# Reshaping a minibinder for a Hyphomicrobiales PDZ protein

The target was a PDZ domain-containing protein from Hyphomicrobiales: MQTASVGDSDTPSAQQGLRAPAIGLGLMDVTPDVRQAMNLTPNQRGALVESVNPDKTASASGIQPGDIIVAVNQAPVRNARQADQAIAQAGKSGKKSVLLLVERGDAQMFVAVPFASG

The starting minibinder: SAEAREIARVFFDLTDEIVDRVDNEGGEPETVRVKDLPPRQRRAVLTYRAATEDIRDVREAPGAPEATKEIVAAGIEIHLRKVRAAERRNQ

Modelled complex:
């Protein structure tokens, strides 16, 4: 089937600069519409992982689209901007990795994501 | 309170330990499921999260009924003090 990668650009990550580019995430806010669409609680906050660059370390660490980041290291994050800023701050700190507290369905997990080697 | 500080300290120590382990042991990514943590660490994570989101969610965390408004309020206070101290250092 040679259809097309034409219909294949369903990743909205090309949309816009909330990328957390150090580890390859496209992030968006968990809005009321997202909470309804994903059957989340009305209080759910955080950064929804909209896309994951397969060539970067977040993908190798097991982060998936649909994950919700609720804390970066020790900092709670309530939206995509906070998550992006906290990940960037962790990269500036000199540590080689960043720790994400991730919600996936009913599961909560810490995922330690190395920044790129080298 | 001492108990609230302990909850925050357990959370901070756990998160630092995971990152340090990854950084110091070859940089391989690591996933730690909260449900698999020892009970004190698991409770600290869930209580700290509730303290930073919404106080009523603590009631649904494992062990949460006895870890009531007092522990959550103390956790919020510790968190806020750490945020304020970090802001002072950044200025």
């Amino acid at each position: 089937m040679q259809t097309a990668s034409v219909g294949d650009s369903d990743t909205p990550s090309a949309q816009q600069g909330l990328r957390a580019p150090a580890i390859g995430l496209g992030l968006m806010d968990v809005t009321p519409d997202v909470r309804q669409a994903m059957n989340l609680t009305p209080n759910q906050r955080g950064a929804l992982v909209e896309s994951v660059n397969p060539d970067k370390t977040a993908s190798a660490s097991g982060i998936q689209p649909g994950d919700i980041i609720v804390a970066v290291n020790q900092a709670p994050v309530r939206n995509a901007r906070q998550a992006d800023q906290a990940i960037a701050q962790a990269g500036k700190s000199g540590k080689k990795s960043v720790l994400l507290l991730v919600e996936r369905g009913d599961a909560q997990m810490f995922v330690a994501v190395p920044f790129a080697s080298g | 309170s001492a108990e609230a500080r302990e909850i925050a300290r357990v959370f901070f120590d756990l998160t630092d330990e995971i990152v340090d382990r990854v950084d110091n042991e070859g940089g391989e990514p690591e996933t730690v499921r909260v449900k698999d943590l020892p009970p004190r660490q698991r409770r600290a994570v869930l209580t700290y999260r509730a303290a930073t989101e919404d106080i009523r969610d603590v009631r649904e965390a494992p062990g949460a009924p006895e870890a009531t408004k007092e522990i959550v309020a103390a956790g919020i206070e510790i968190h806020l003090r750490k945020v304020r101290a970090a802001e002072r250092r950044n200025q």

All structures and binding outcomes here were predicted by a model that scores the interface, not measured.

## Two helices against the target's strands

The first mutant changed the binder's V to I at position 19, D to L at position 23 and R to K at position 33. V19 had rested on target L99, D23 had touched target K96 and hydrogen-bonded to S97, and R33 had grazed target residues 107 to 109. Predicted binding was weaker, and the start remained the best design so far. I19 and K33 behaved much like their predecessors, while L23 kept K96 but lost S97. A greasy side chain may have suited this polar spot poorly.

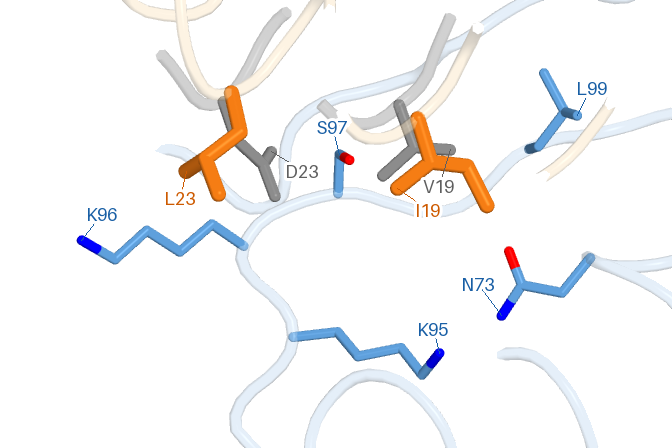
D to L at position 23 and V to I at position 19, with old side chains gray, new ones orange, and target residues including K96, S97 and L99 blue. Throughout, dashed lines are the polar contacts of just the one model drawn; the text goes by what most predictions agree on, which may be fewer bonds.

Next came F to S at position 12, T to H at position 15 and R to Y at position 49. F12 and T15 had both engaged target Q74, with T15 also touching L99 and F110, while R49 had lain against target L101 and formed a salt bridge with E103. Computed binding went down. S12 hardly reached Q74, H15 gained target N73 but lost F110 and the Q74 hydrogen bond, and Y49 kept only L101. Binder D16 also lost its bond to Q74, so a looser hold there was a plausible cause.

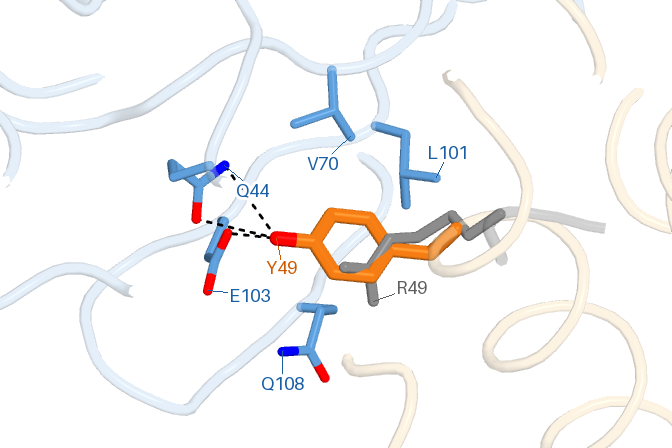
R to Y at position 49, near target L101 and E103.

Another mutant paired V to I at position 19, beside target L99, with R to F at position 49, the salt-bridge partner of target E103. Predicted binding was about the same, and the pair was not kept. I19 stayed on L99, while F49 spread across target V70, L101, V102, E103 and Q108. The ring's broader packing may have made up for the lost charge pair.

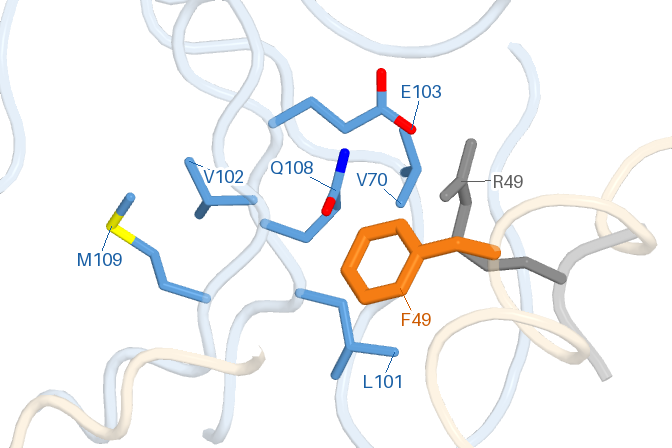
R to F at position 49, with target V70, L101, E103 and Q108.

I to A at position 18 was combined with R to I at position 49 and H to R at position 79. I18 had covered target L99 and F110, R49 had met target L101 and E103, and H79 had no stable contact. The combination was predicted to weaken binding greatly, and the binder could not be placed reliably. Alanine may have left too little bulk over the hydrophobic patch, although the replacements were not separated.

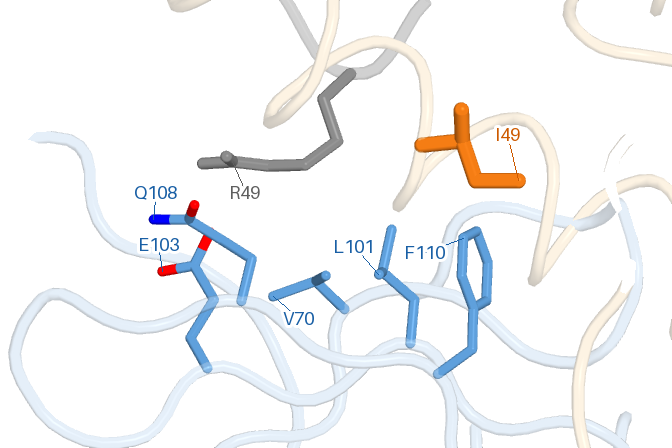
R to I at position 49, overlaid on the earlier design's pose near target L101 and E103.

V to L at position 19 and D to N at position 23 altered the residues facing target L99 and target K96 and S97, respectively. Computed binding held steady, and the starting design stayed. L19 reached target S97, V98 and L99, whereas N23 only brushed K96 and S97. Either the aspartate's hydrogen bonds were dispensable, or added packing from L19 and binder Y48 offset their loss.

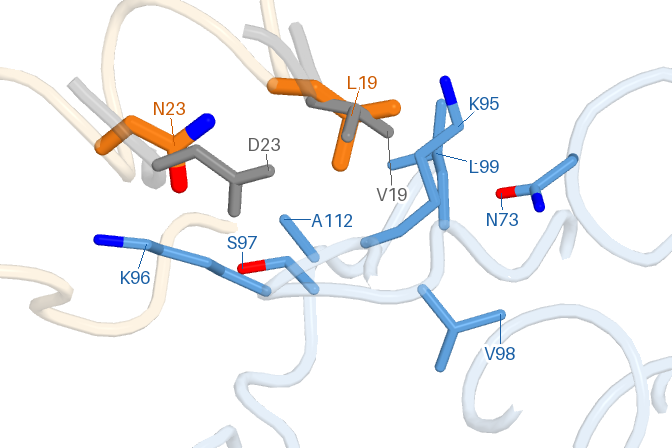
V to L at position 19 and D to N at position 23, along target K96 to L99.

The next mutant carried D to L at position 23, V to I at position 32 and K to Q at position 35. D23 had bonded to target S97, V32 had paired backbones with target F110, and K35 had skimmed target Q108. It was inferior by the score. I32 and Q35 preserved those contacts, but L23 again lost S97, and binder E30 lost its backbone bond to target A112. Leucine at position 23 was a recurring suspect, though never tested alone.

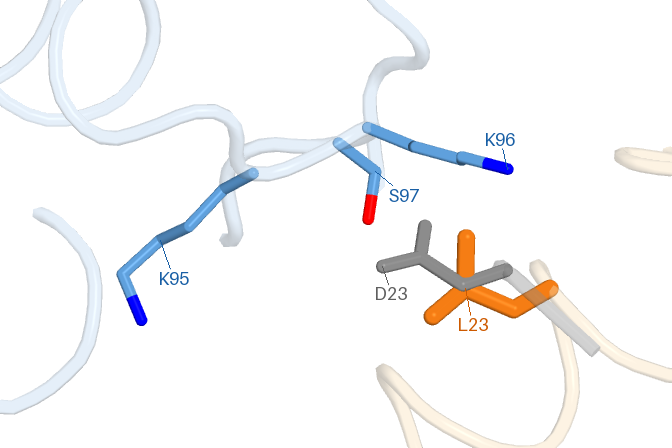
D to L at position 23, beside target K95, K96 and S97.

F to Y at position 12, V to I at position 19 and E to N at position 30 changed residues that had met target Q74, L99 and the A112 backbone, respectively. The set was computed to be unfavorable. Those contacts survived, and N30 added hydrogen bonds to the backbone of target S61 and A112. However, binder P29 came off target S61 and P114, suggesting that the new bonds came at the expense of loop packing.

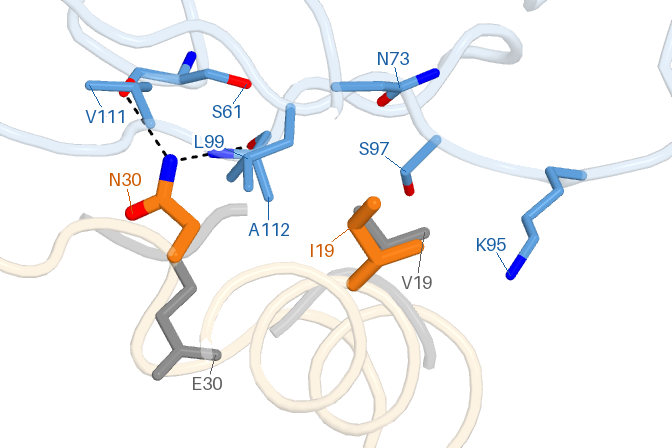
E to N at position 30 and V to I at position 19, with target S61, L99 and A112.

Then came I to M at position 18, D to V at position 23 and L to I at position 46. I18 had sat on target L99 and F110, D23 had engaged target K96 and S97, and L46 had only just reached target Q108. Predicted binding was much weaker, with no dependable bound structure. Disturbing a hydrophobic contact and a polar one on the same helix may have been too much.

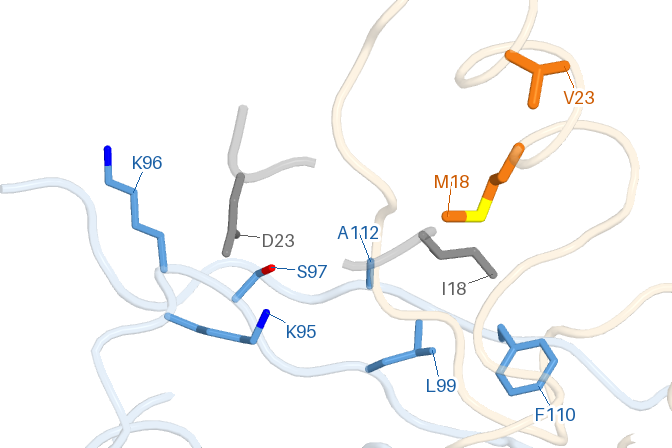
D to V at position 23 and I to M at position 18, overlaid on the earlier pose near target S97, L99 and F110.

## The paired strands

One mutant joined E to L at position 30 with I to F at position 71. E30 had paired backbones with target A112, while I71, in the binder's third helix, had no regular partner. Computed binding was essentially unchanged, and neither replacement was retained. L30 kept the pairing and F71 remained uninvolved, which fit a contact made through the main chain.

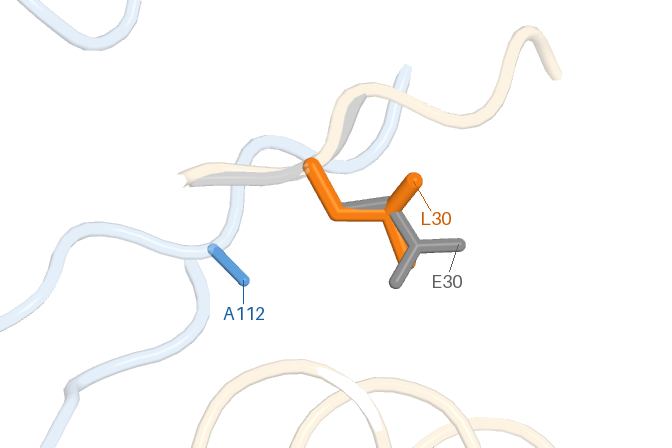
E to L at position 30, beside target A112.

Farther along the strand and into the following loop came T to V at position 31, R to A at position 33 and V to N at position 34. T31 had leaned on target M109, R33 had grazed that region, and V34 had touched target Q108 and F110. Computed binding fell. V31 added target V111 and A33 stayed marginal. N34 kept a backbone bond to Q108 and added a side-chain bond, but lost F110. Giving up nonpolar contact with that ring may have outweighed the gains.

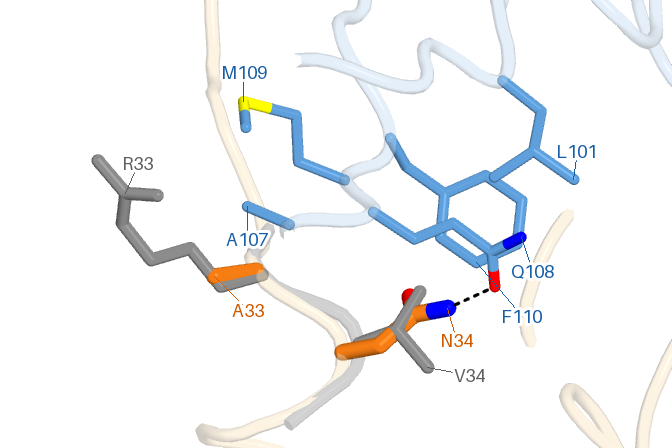
V to N at position 34 and R to A at position 33, with target Q108, M109 and F110.

## Charged positions and the patch around target Q74

D to E at position 20, E to Q at position 28 and D to E at position 57 were tried together. Neither aspartate had held a consistent target contact, and E28 had merely brushed target P114. These replacements were predicted to weaken binding sharply. No trustworthy pose emerged, and the earlier contacts did not explain why.

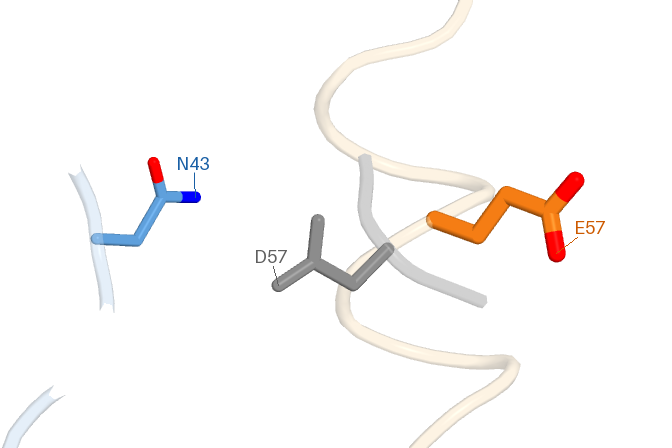
D to E at position 57, overlaid on the earlier pose near target N43.

The following mutant had D to S at position 16, E to L at position 53 and R to L at position 56. D16 had hydrogen-bonded to target Q74, E53 had sat near the similarly charged target E103, and R56 had lacked a steady partner. It was far inferior by the score and had no reliable placement. Any relief of charge repulsion may have been outweighed by altering the Q74 contact or stripping polar groups from the second helix.

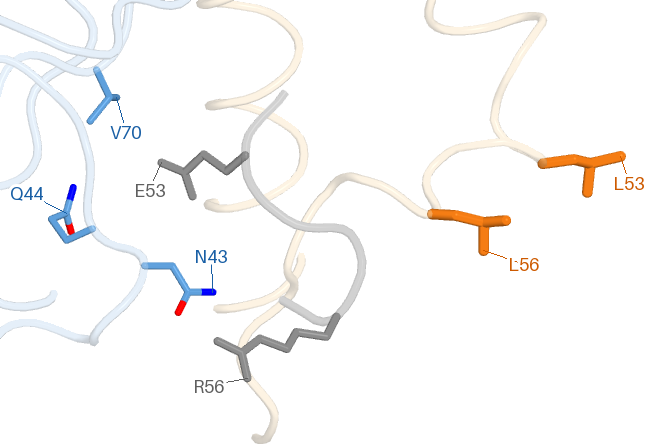
R to L at position 56 and E to L at position 53, overlaid on the earlier pose near target N43, Q44 and V70.

F to I at position 11 came with E to V at position 53. F11 had lain against target Q74 and F110, and E53 near target E103. Computed binding dropped steeply, leaving the bound arrangement uncertain. Losing the aromatic ring could have mattered, as could putting a hydrophobic residue at position 53, a feature shared with the previous mutant.

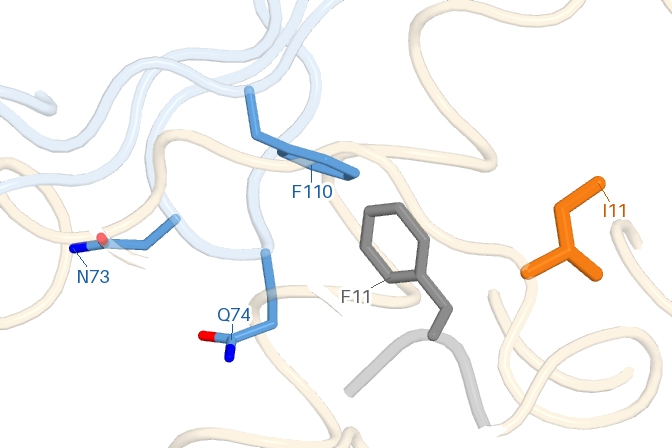
F to I at position 11, overlaid on the earlier pose near target N73, Q74 and F110.

## The hydrophobic patch and its flanks

Next were V to L at position 22, E to Q at position 28 and E to Y at position 30. V22 had touched target A112, E28 had skimmed target P114, and E30 had bonded to the A112 backbone. Predicted binding was weaker. L22 added target S97, V113 and P114, Q28 made no lasting contact, and Y30 kept the backbone bond. Binder F11 lost target F110 and binder D23 lost the S97 backbone, so the larger leucine may have nudged the first helix out of place.

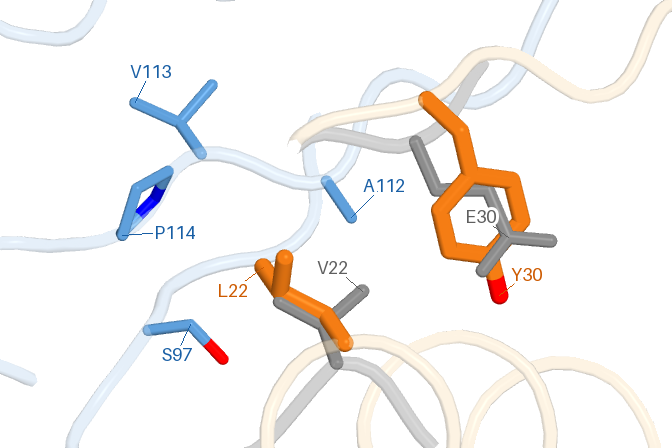
V to L at position 22 and E to Y at position 30, with target S97, A112, V113 and P114.

Another mutant combined R to F at position 33, L to Q at position 46 and T to V at position 52. R33 and L46 had made glancing contacts around target Q108, while T52 had rested on target P76 and bonded through its backbone to target R78. Predicted binding was stronger, making this the best design so far. F33 settled on target M109, Q46 had no steady contact, and V52 kept the threonine's partners. Binder Y48 also gained target A71 and L101. Better nonpolar packing was a likely reason, though no single replacement could be credited.

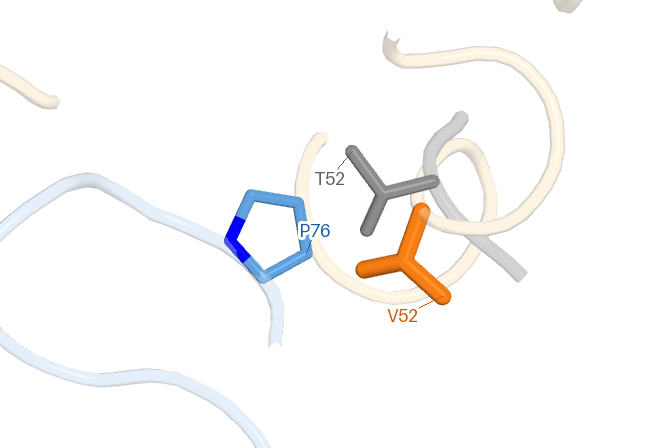
T to V at position 52, beside target P76.

That design then received D to E at position 13 and R to M at position 59. D13 had no stable target contact, and R59 had scarcely reached target Q82. Computed binding went up, and both replacements were carried forward. E13 stayed uninvolved, while M59 lay against target A75. Binder R56 gained target P76, and backbone bonding to target R78 shifted from binder V52 and I55 to E53. Removing a positive charge near R78 may have helped the second helix settle.

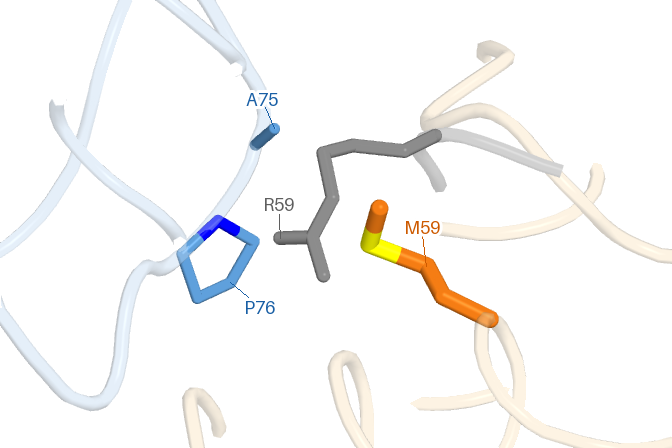
R to M at position 59, near target A75 and P76, with the old binder overlaid on the new pose.

From there came I to F at position 18 and D to S at position 20. I18 had covered target L99 and F110, and D20 had by now formed a salt bridge with target K95. The pair was computed to be highly unfavorable and was dropped. F18 kept both hydrophobic partners, but S20 lost K95, binder V34 lost F110, and binder Y48 lost target Q74. The missing salt bridge, crowding by the larger ring, or both could have been responsible.

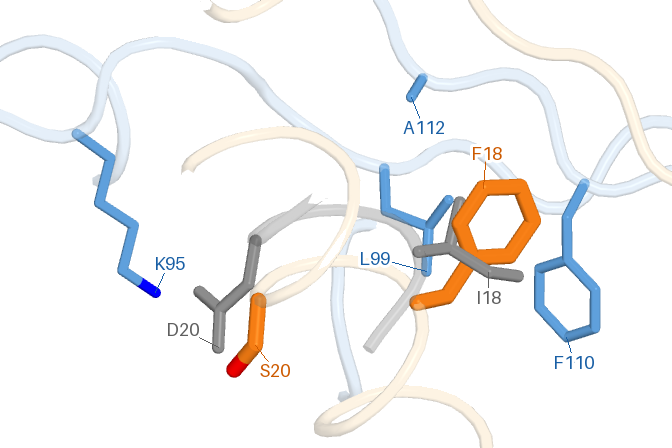
I to F at position 18 and D to S at position 20, with target K95, L99 and F110.

## The whole interface

The best design overall carried E13, F33, Q46, V52 and M59. Its predicted binding was far stronger than the start's, and its interface was modelled with confidence.

Its sequence: SAEAREIARVFFELTDEIVDRVDNEGGEPETVFVKDLPPRQRRAVQTYRAAVEDIRDVMEAPGAPEATKEIVAAGIEIHLRKVRAAERRNQ

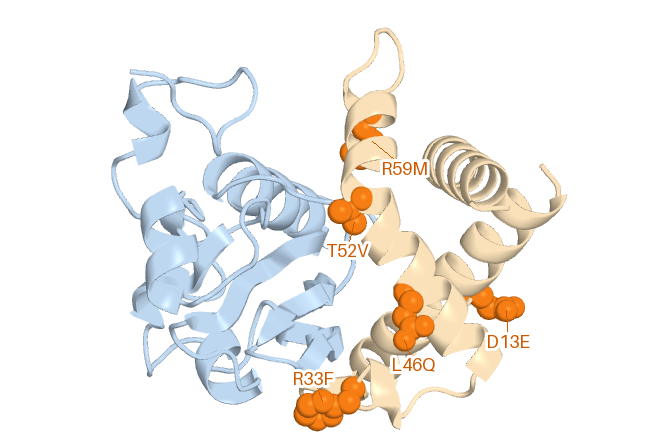
The final complex, with the target pale blue, the binder pale orange and side chains that differ from the start as orange spheres.

The predictions favored a binder that covered target L99 and F110 with closely fitted, mostly nonpolar side chains: F11, T15, I18, V19, V34 and V45. Beside that patch, binder positions 30, 32 and 34 paired backbones with target A112, F110 and Q108, and an aromatic residue at position 33 covered target M109. On the second helix, the favored design placed aromatic Y48 and nonpolar V52, I55 and M59 along the target loop from Q74 to P76.

Around this core, the predictions favored polar partners: binder T15 and D16 for target Q74, D20 for target K95, D23 for target S97, and the acidic E53, D57 and E60 for target R78. Binder position 49 accommodated either arginine paired with target E103 or a broadly packed phenylalanine.

What to avoid was less certain, because replacements always came in groups. Predicted binding fell in every mutant that replaced binder I18, put a hydrophobic residue at position 23 or 53, removed the ring at position 11 or 12, or made position 34 polar. New hydrogen bonds or extra bulk tended not to pay in the predictions when existing packing was lost along the way.